Q: The target is a DUF7698 domain-containing protein: MNTIEALETQVACRTQTSHRAVLTAYMDTQKADNELLDFFGVIFDADIPAIITELKELGIGEFTISVGQTDMATLLWSFAEHGAAVNGLVKVKSAYVDWTTGEHPMVPAFHLTIT

The starting nanobody, numbered sequentially along its chain, is: QVQLVESGGGPVEAGGSLRLSCAASGRTSRIALFAWFRQAPGKEREFLSVLFWGIGYTSIADSVKGRFTMSRDPAKITVYLQMNGLKPEDTAVYYCAALLEPYGRTPEEQKKYLDWGQGTQVTVSS

Structure prediction before any mutation:
Amino acid sequence: MNTIEALETQVACRTQTSHRAVLTAYMDTQKADNELLDFFGVIFDADIPAIITELKELGIGEFTISVGQTDMATLLWSFAEHGAAVNGLVKVKSAYVDWTTGEHPMVPAFHLTIT
Amino acid sequence: QVQLVESGGGPVEAGGSLRLSCAASGRTSRIALFAWFRQAPGKEREFLSVLFWGIGYTSIADSVKGRFTMSRDPAKITVYLQMNGLKPEDTAVYYCAALLEPYGRTPEEQKKYLDWGQGTQVTVSS
């Protein structure tokens, strides 16, 4: 069972929003063909500790956040409080497809590492 | 669900300009993108512009590139379509649309799950 299948099985057995956020990030990353796991979907602050725990269990030490939610400063602060430091800005492929070109556009994202 | 209200349409002379507004209310924290479309009488609805809300990335259809621009006001959860150099062939009902997460990642899927405004009429006289 590959990593995507394992996560899909866990989601079928779970209703936690944090696990769904991680699964969605894997699926979005695969569809956009990004090298690093990218969180494109909205992240809820309350899910952050569980997200970080799950990423550690999966052996993921770095990731990106390309979602631009209105509470980004609070979100990044909460990641830092729970052991995921913000390193700066990078460009990643968006999970959305540009409606004119049919390509995944390059968009800004925050780069984070788990410490 | 999200409710969308377009405004700013009306009559305008050829060569003129209009700015359309689309204000969102309801479940606005879930909005992933806004889009503008138009539909002229007897024609299919035509894509004009899309804005991915979080990062403000915009894409605009080739047919109106250089004349139309899309922008946003994050404080008001509102998007705009600035239309310059208007021509009689721009006469149409202009529609705002929004996509809520987690629906769709491809344009085809995203268009299927759009929430639509009621539209605003733009009439360009020669």

A: All structures and binding effects here come from computation rather than measurement.

Q: What does E101W+Q110W do in the binder's CDR3?

A: Predicted affinity falls sharply. Binder Q110 lies against target Y96 and hydrogen-bonds to target W99, while E101 only grazes target V42 and Y96. The variant cannot be placed reliably. Tryptophan may be too bulky at 110, but the two swaps are not separated.

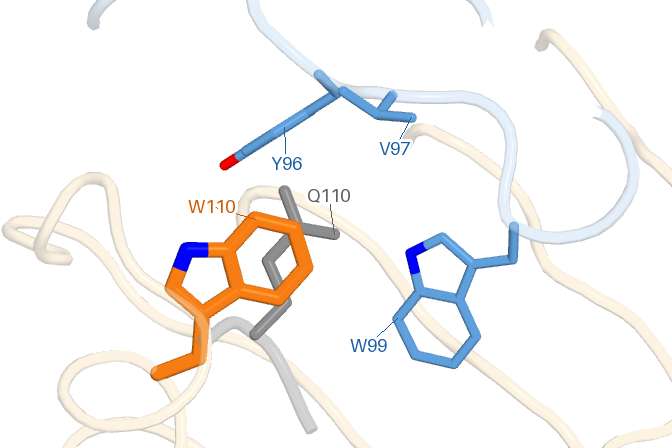
Q110W is overlaid on the earlier pose near target Y96, V97 and W99, with the old side chain gray, the new one orange and target residues blue. The close-ups each come from a single predicted structure, whose polar contacts are dashed; some don't hold up in repeat predictions, and the text doesn't count them.

Q: What about R30S+L99D, in CDR1 and CDR3?

A: This is a far poorer predicted binder, with no dependable pose. In the baseline, R30 brushes target F44 and binder L99 has no lasting target contact, so the contacts explain little. A charge in place of leucine might disturb the nanobody's own packing.

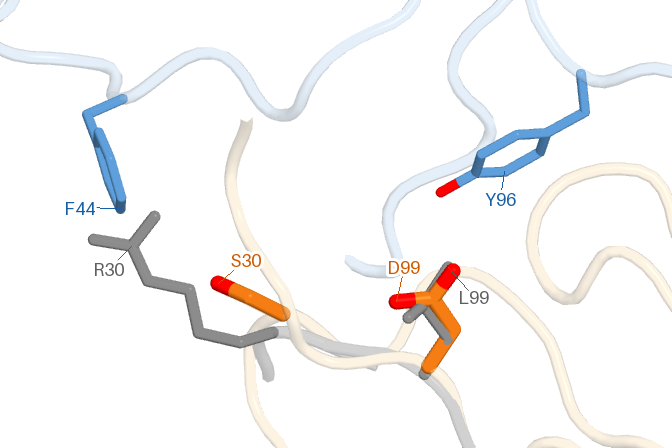
R30S+L99D is overlaid on the earlier pose, with target F44 and Y96.

Q: How does G104I fare in CDR3?

A: Predicted affinity rises, and this becomes the baseline. Isoleucine, like glycine, only skims target Y96, but other contacts change. Binder I55 meets target F40, Y103 meets target T24, and the P102 backbone hydrogen-bonds to target Y96, while Q110 stops resting on that tyrosine. Replacing flexible glycine may settle the loop into a useful shape.

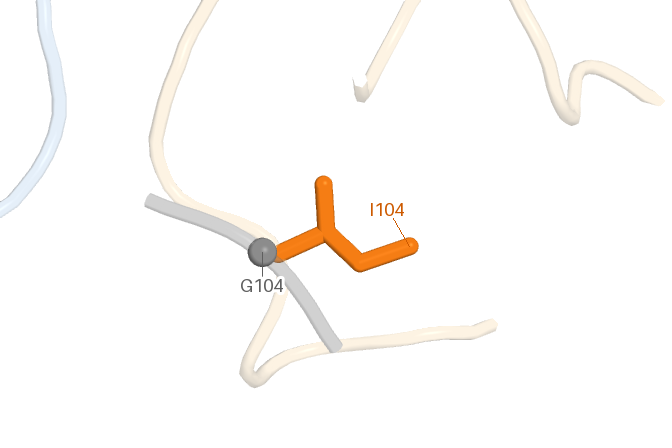
G104I is shown, with no target residue near enough to draw.

Q: And L33M+I55L, in CDR1 and CDR2?

A: The pair is predicted to be very damaging. Baseline L33 sits against target W99, and I55 against target F40 and Y96, whereas the variant has no trustworthy placement. Both swaps stay hydrophobic, which suggests that shape matters at one or both sites.

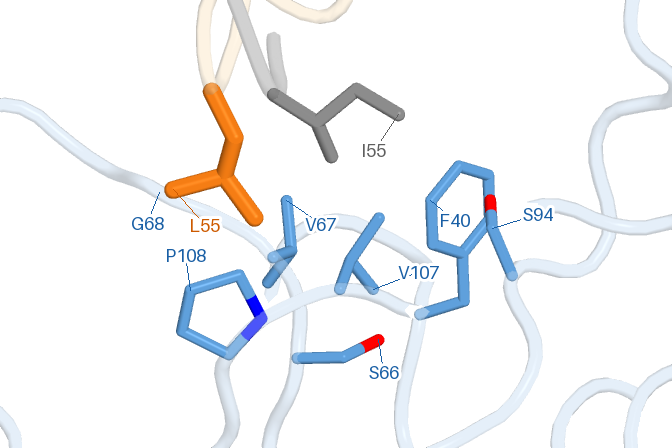
I55L is overlaid on the earlier pose among target residues including F40, S94 and V107.

Q: What happens with Q110F alone?

A: It is far inferior by the score, and no convincing pose emerges. Binder Q110 both touches and hydrogen-bonds to target W99. Phenylalanine is larger and lacks the polar amide, so crowding or the lost bond could explain this step and perhaps the earlier one containing Q110W.

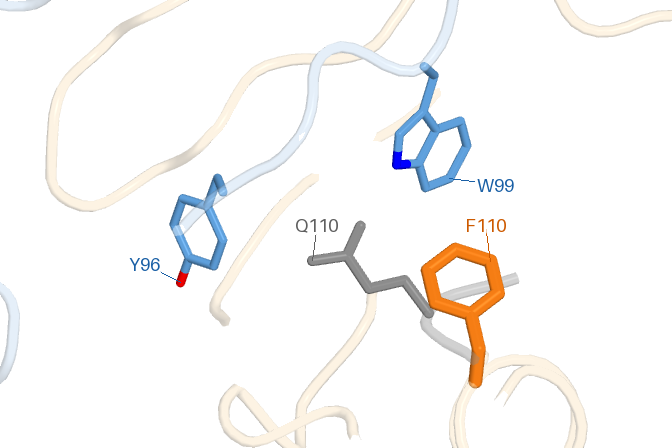
Q110F is overlaid on the earlier pose beside target Y96 and W99.

Q: What comes of S59H+P107N, in CDR2 and CDR3?

A: Predicted affinity falls steeply, leaving the binding mode uncertain. The small binder S59 hydrogen-bonds to target D98 and T100, and P107 nestles against target V97 and W99. Histidine may not fit serine's space, and asparagine gives up proline's rigid, nonpolar ring. Either could be responsible.

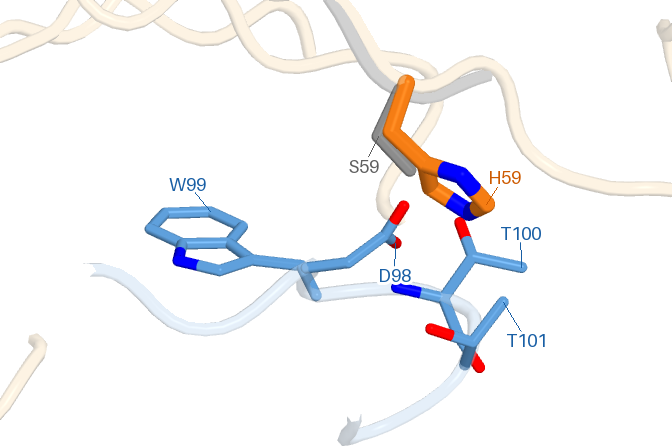
S59H is overlaid on the earlier pose near target D98, W99, T100 and T101.

Q: How about V50F+F52Y in CDR2?

A: It is predicted to be tolerated, with little change, so the baseline stays. Binder position 50 keeps target W99 and adds D98. Position 52 keeps target Y96, adds V97, and hydrogen-bonds to W99 and the V97 backbone. Binder F47 also reaches target T100. However, I55 leaves target F40, and the hydrogen bonds from S59 to target D98 and from the I60 backbone to target T100 disappear. Gains and losses may cancel.

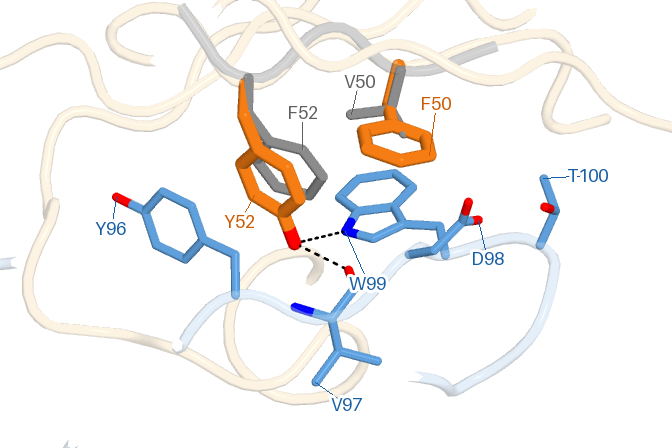
V50F+F52Y is shown with target Y96 through T100.

Q: What does L33A+T58I do, in CDR1 and CDR2?

A: It gives a much poorer predicted binder that cannot be positioned with confidence. Alanine shortens the side chain that meets target W99, while binder T58 has no stable target contact. Lost packing is plausible, although neither swap at 33 is tested alone.

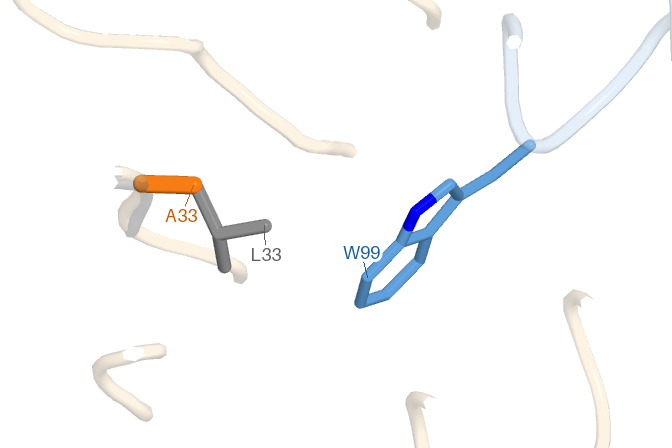
L33A is overlaid on the earlier pose beside target W99.

Q: And G54E+E101N, in CDR2 and CDR3?

A: This step is predicted to be advantageous, and both swaps join the baseline. Binder position 54 now brushes target Q69 as well as G68, and 101 has no persistent contact before or after. Elsewhere, F52 gains target V97 and S59 hydrogen-bonds to the target T100 backbone, while L114 loses its packing against target W99. The benefit may be indirect, and neither swap can take sole credit.

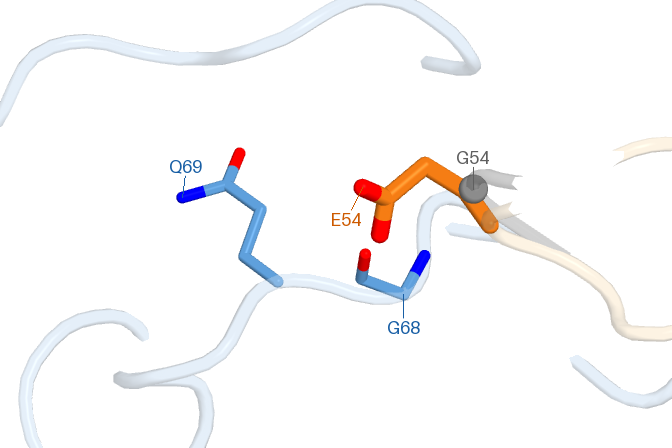
G54E is shown with target G68 and Q69.

Q: What is the effect of Y103G in CDR3?

A: Predicted affinity falls a long way. The tyrosine's contact with target T24 vanishes and the binder shifts, costing I55 its contact with target V107 and S59 its bond to the target T100 backbone. In this baseline, the ring may help hold the orientation.

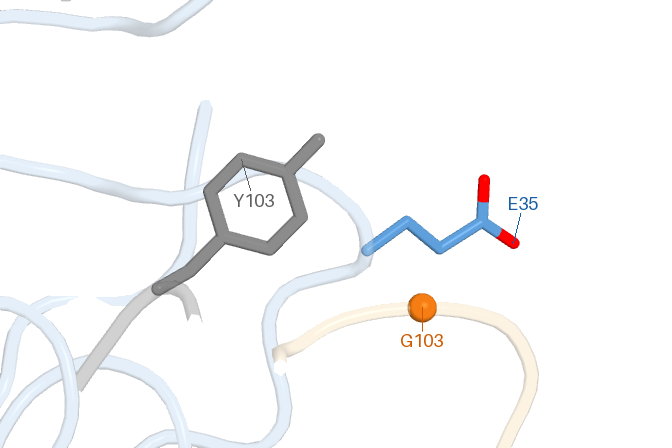
Y103G is shown near target E35, with the old binder overlaid on the new pose.

Q: What about Y103V+L114Y, both in CDR3?

A: By the score it is greatly inferior, and its pose is unresolved. Valine may not reach target T24 as binder Y103 does. Tyrosine also adds bulk where L114 lightly touches target W99, so the cause is unclear.

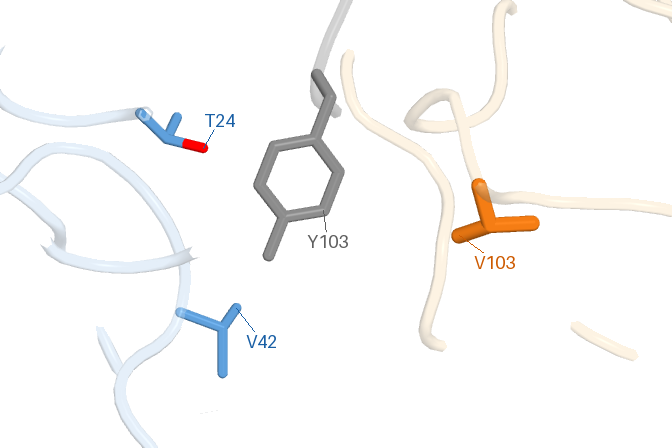
Y103V is overlaid on the earlier pose near target T24 and V42.

Q: How does A32G+R105Y fare, in CDR1 and CDR3?

A: It is predicted to be severely damaging. Binder R105 forms a salt bridge with target D28 and lies along F40, A95 and Y96. Tyrosine keeps none of this, and G32 loses alanine's faint contact with target Y96. Binder E54 gains a backbone bond to target G68, and I55 and P102 settle against target Y96, but I55 leaves target V107 and bonds to target T100 are lost. The missing arginine is the likelier cause, though it is not isolated.

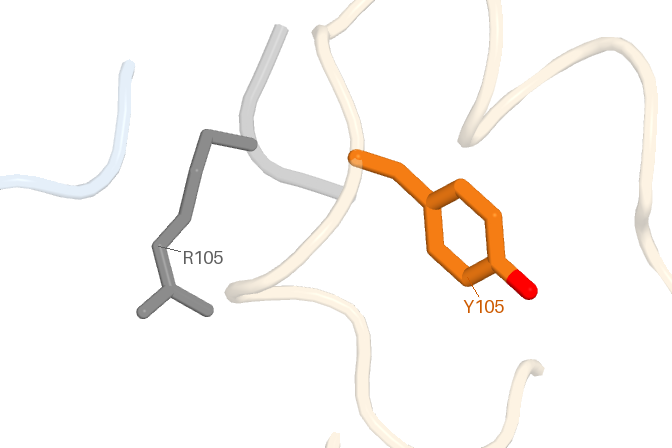
R105Y is shown with the old binder overlaid on the new pose and no target residue near enough to draw.

Q: What happens with G56D+Y103G, in CDR2 and CDR3?

A: This is a better predicted binder and becomes the baseline. Binder position 103 again loses target T24, and 56 has no sustained contact as either residue. Yet F52 gains target W99, and I55 gains target Y96. Y103G alone is very damaging on the same baseline, so G56D makes the difference, perhaps by restraining CDR2. Its effect with Y103 retained is unknown.

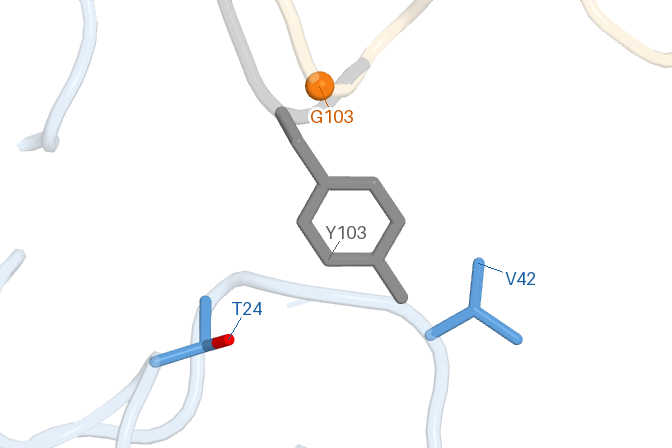
Y103G is shown with target T24 and V42.

Q: And V50M+F52M in CDR2?

A: Predicted affinity falls heavily. Binder M50 keeps target W99 and adds D98, but M52, while still on target Y96, trades V97 and W99 for P105. The binder moves, losing backbone bonds from I60 to target T100 and from P102 to target Y96, along with R105's contact with target F40. Since the pair containing F52Y is tolerated, an aromatic ring at 52 may matter.

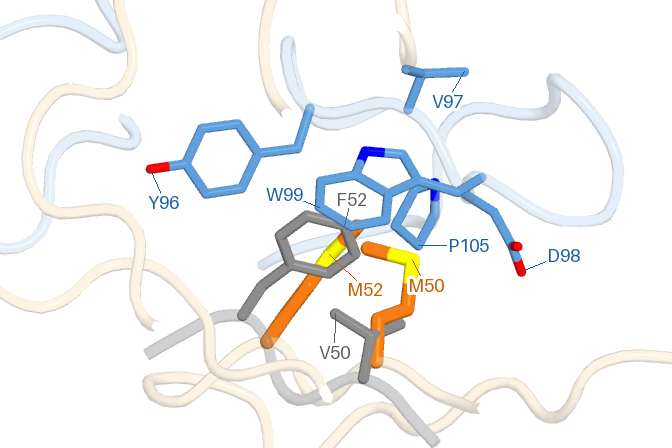
V50M+F52M is shown with target Y96 through W99 and P105.

Q: What does S59Q+R105F do?

A: The result is a far poorer predicted binder with no reliable pose. Glutamine may be too long to reproduce serine's bonds to target D98 and T100, and phenylalanine cannot form arginine's salt bridge with target D28. Their separate costs are unknown.

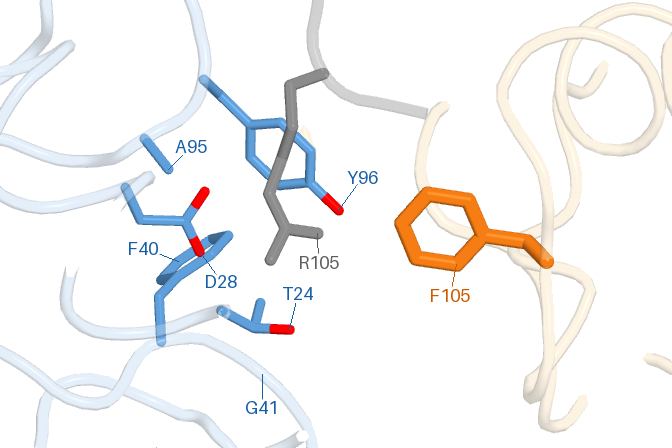
R105F is overlaid on the earlier pose among target residues including D28, F40, A95 and Y96.

Q: Which design is best overall?

A: The one carrying G54E+G56D+E101N+Y103G+G104I is a far better predicted binder than the start, with moderate confidence in its modelled interface.

Its sequence is: QVQLVESGGGPVEAGGSLRLSCAASGRTSRIALFAWFRQAPGKEREFLSVLFWEIDYTSIADSVKGRFTMSRDPAKITVYLQMNGLKPEDTAVYYCAALLNPGIRTPEEQKKYLDWGQGTQVTVSS

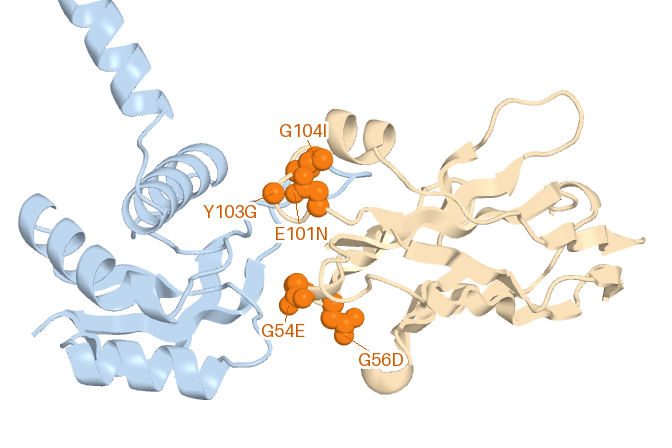
The whole final complex shows the target in pale blue and the binder in pale orange, with side chains that differ from the start as orange spheres.

Q: What does this target want from a binder?

A: The predictions favor a largely hydrophobic pocket around target W99, built from binder L33, A35, F37, F47, V50, F52, P107, K111 and L114, with Q110 supplying a hydrogen bond. They also favor an aromatic at binder 52, isoleucine at 55 against target Y96 and V107, and arginine at 105 opposite target D28. Polar contacts complete the site, from binder Y57 and the small S59 to target D98, and from S59 and the I60 backbone to target T100.

The predicted gains come from loop positions with little direct contact, where one swap's effect can depend on another. The predictions argue against aromatics at binder 110 and, on the weaker evidence of paired swaps, against aromatics at 105, larger residues at 59, and replacing L33 or P107.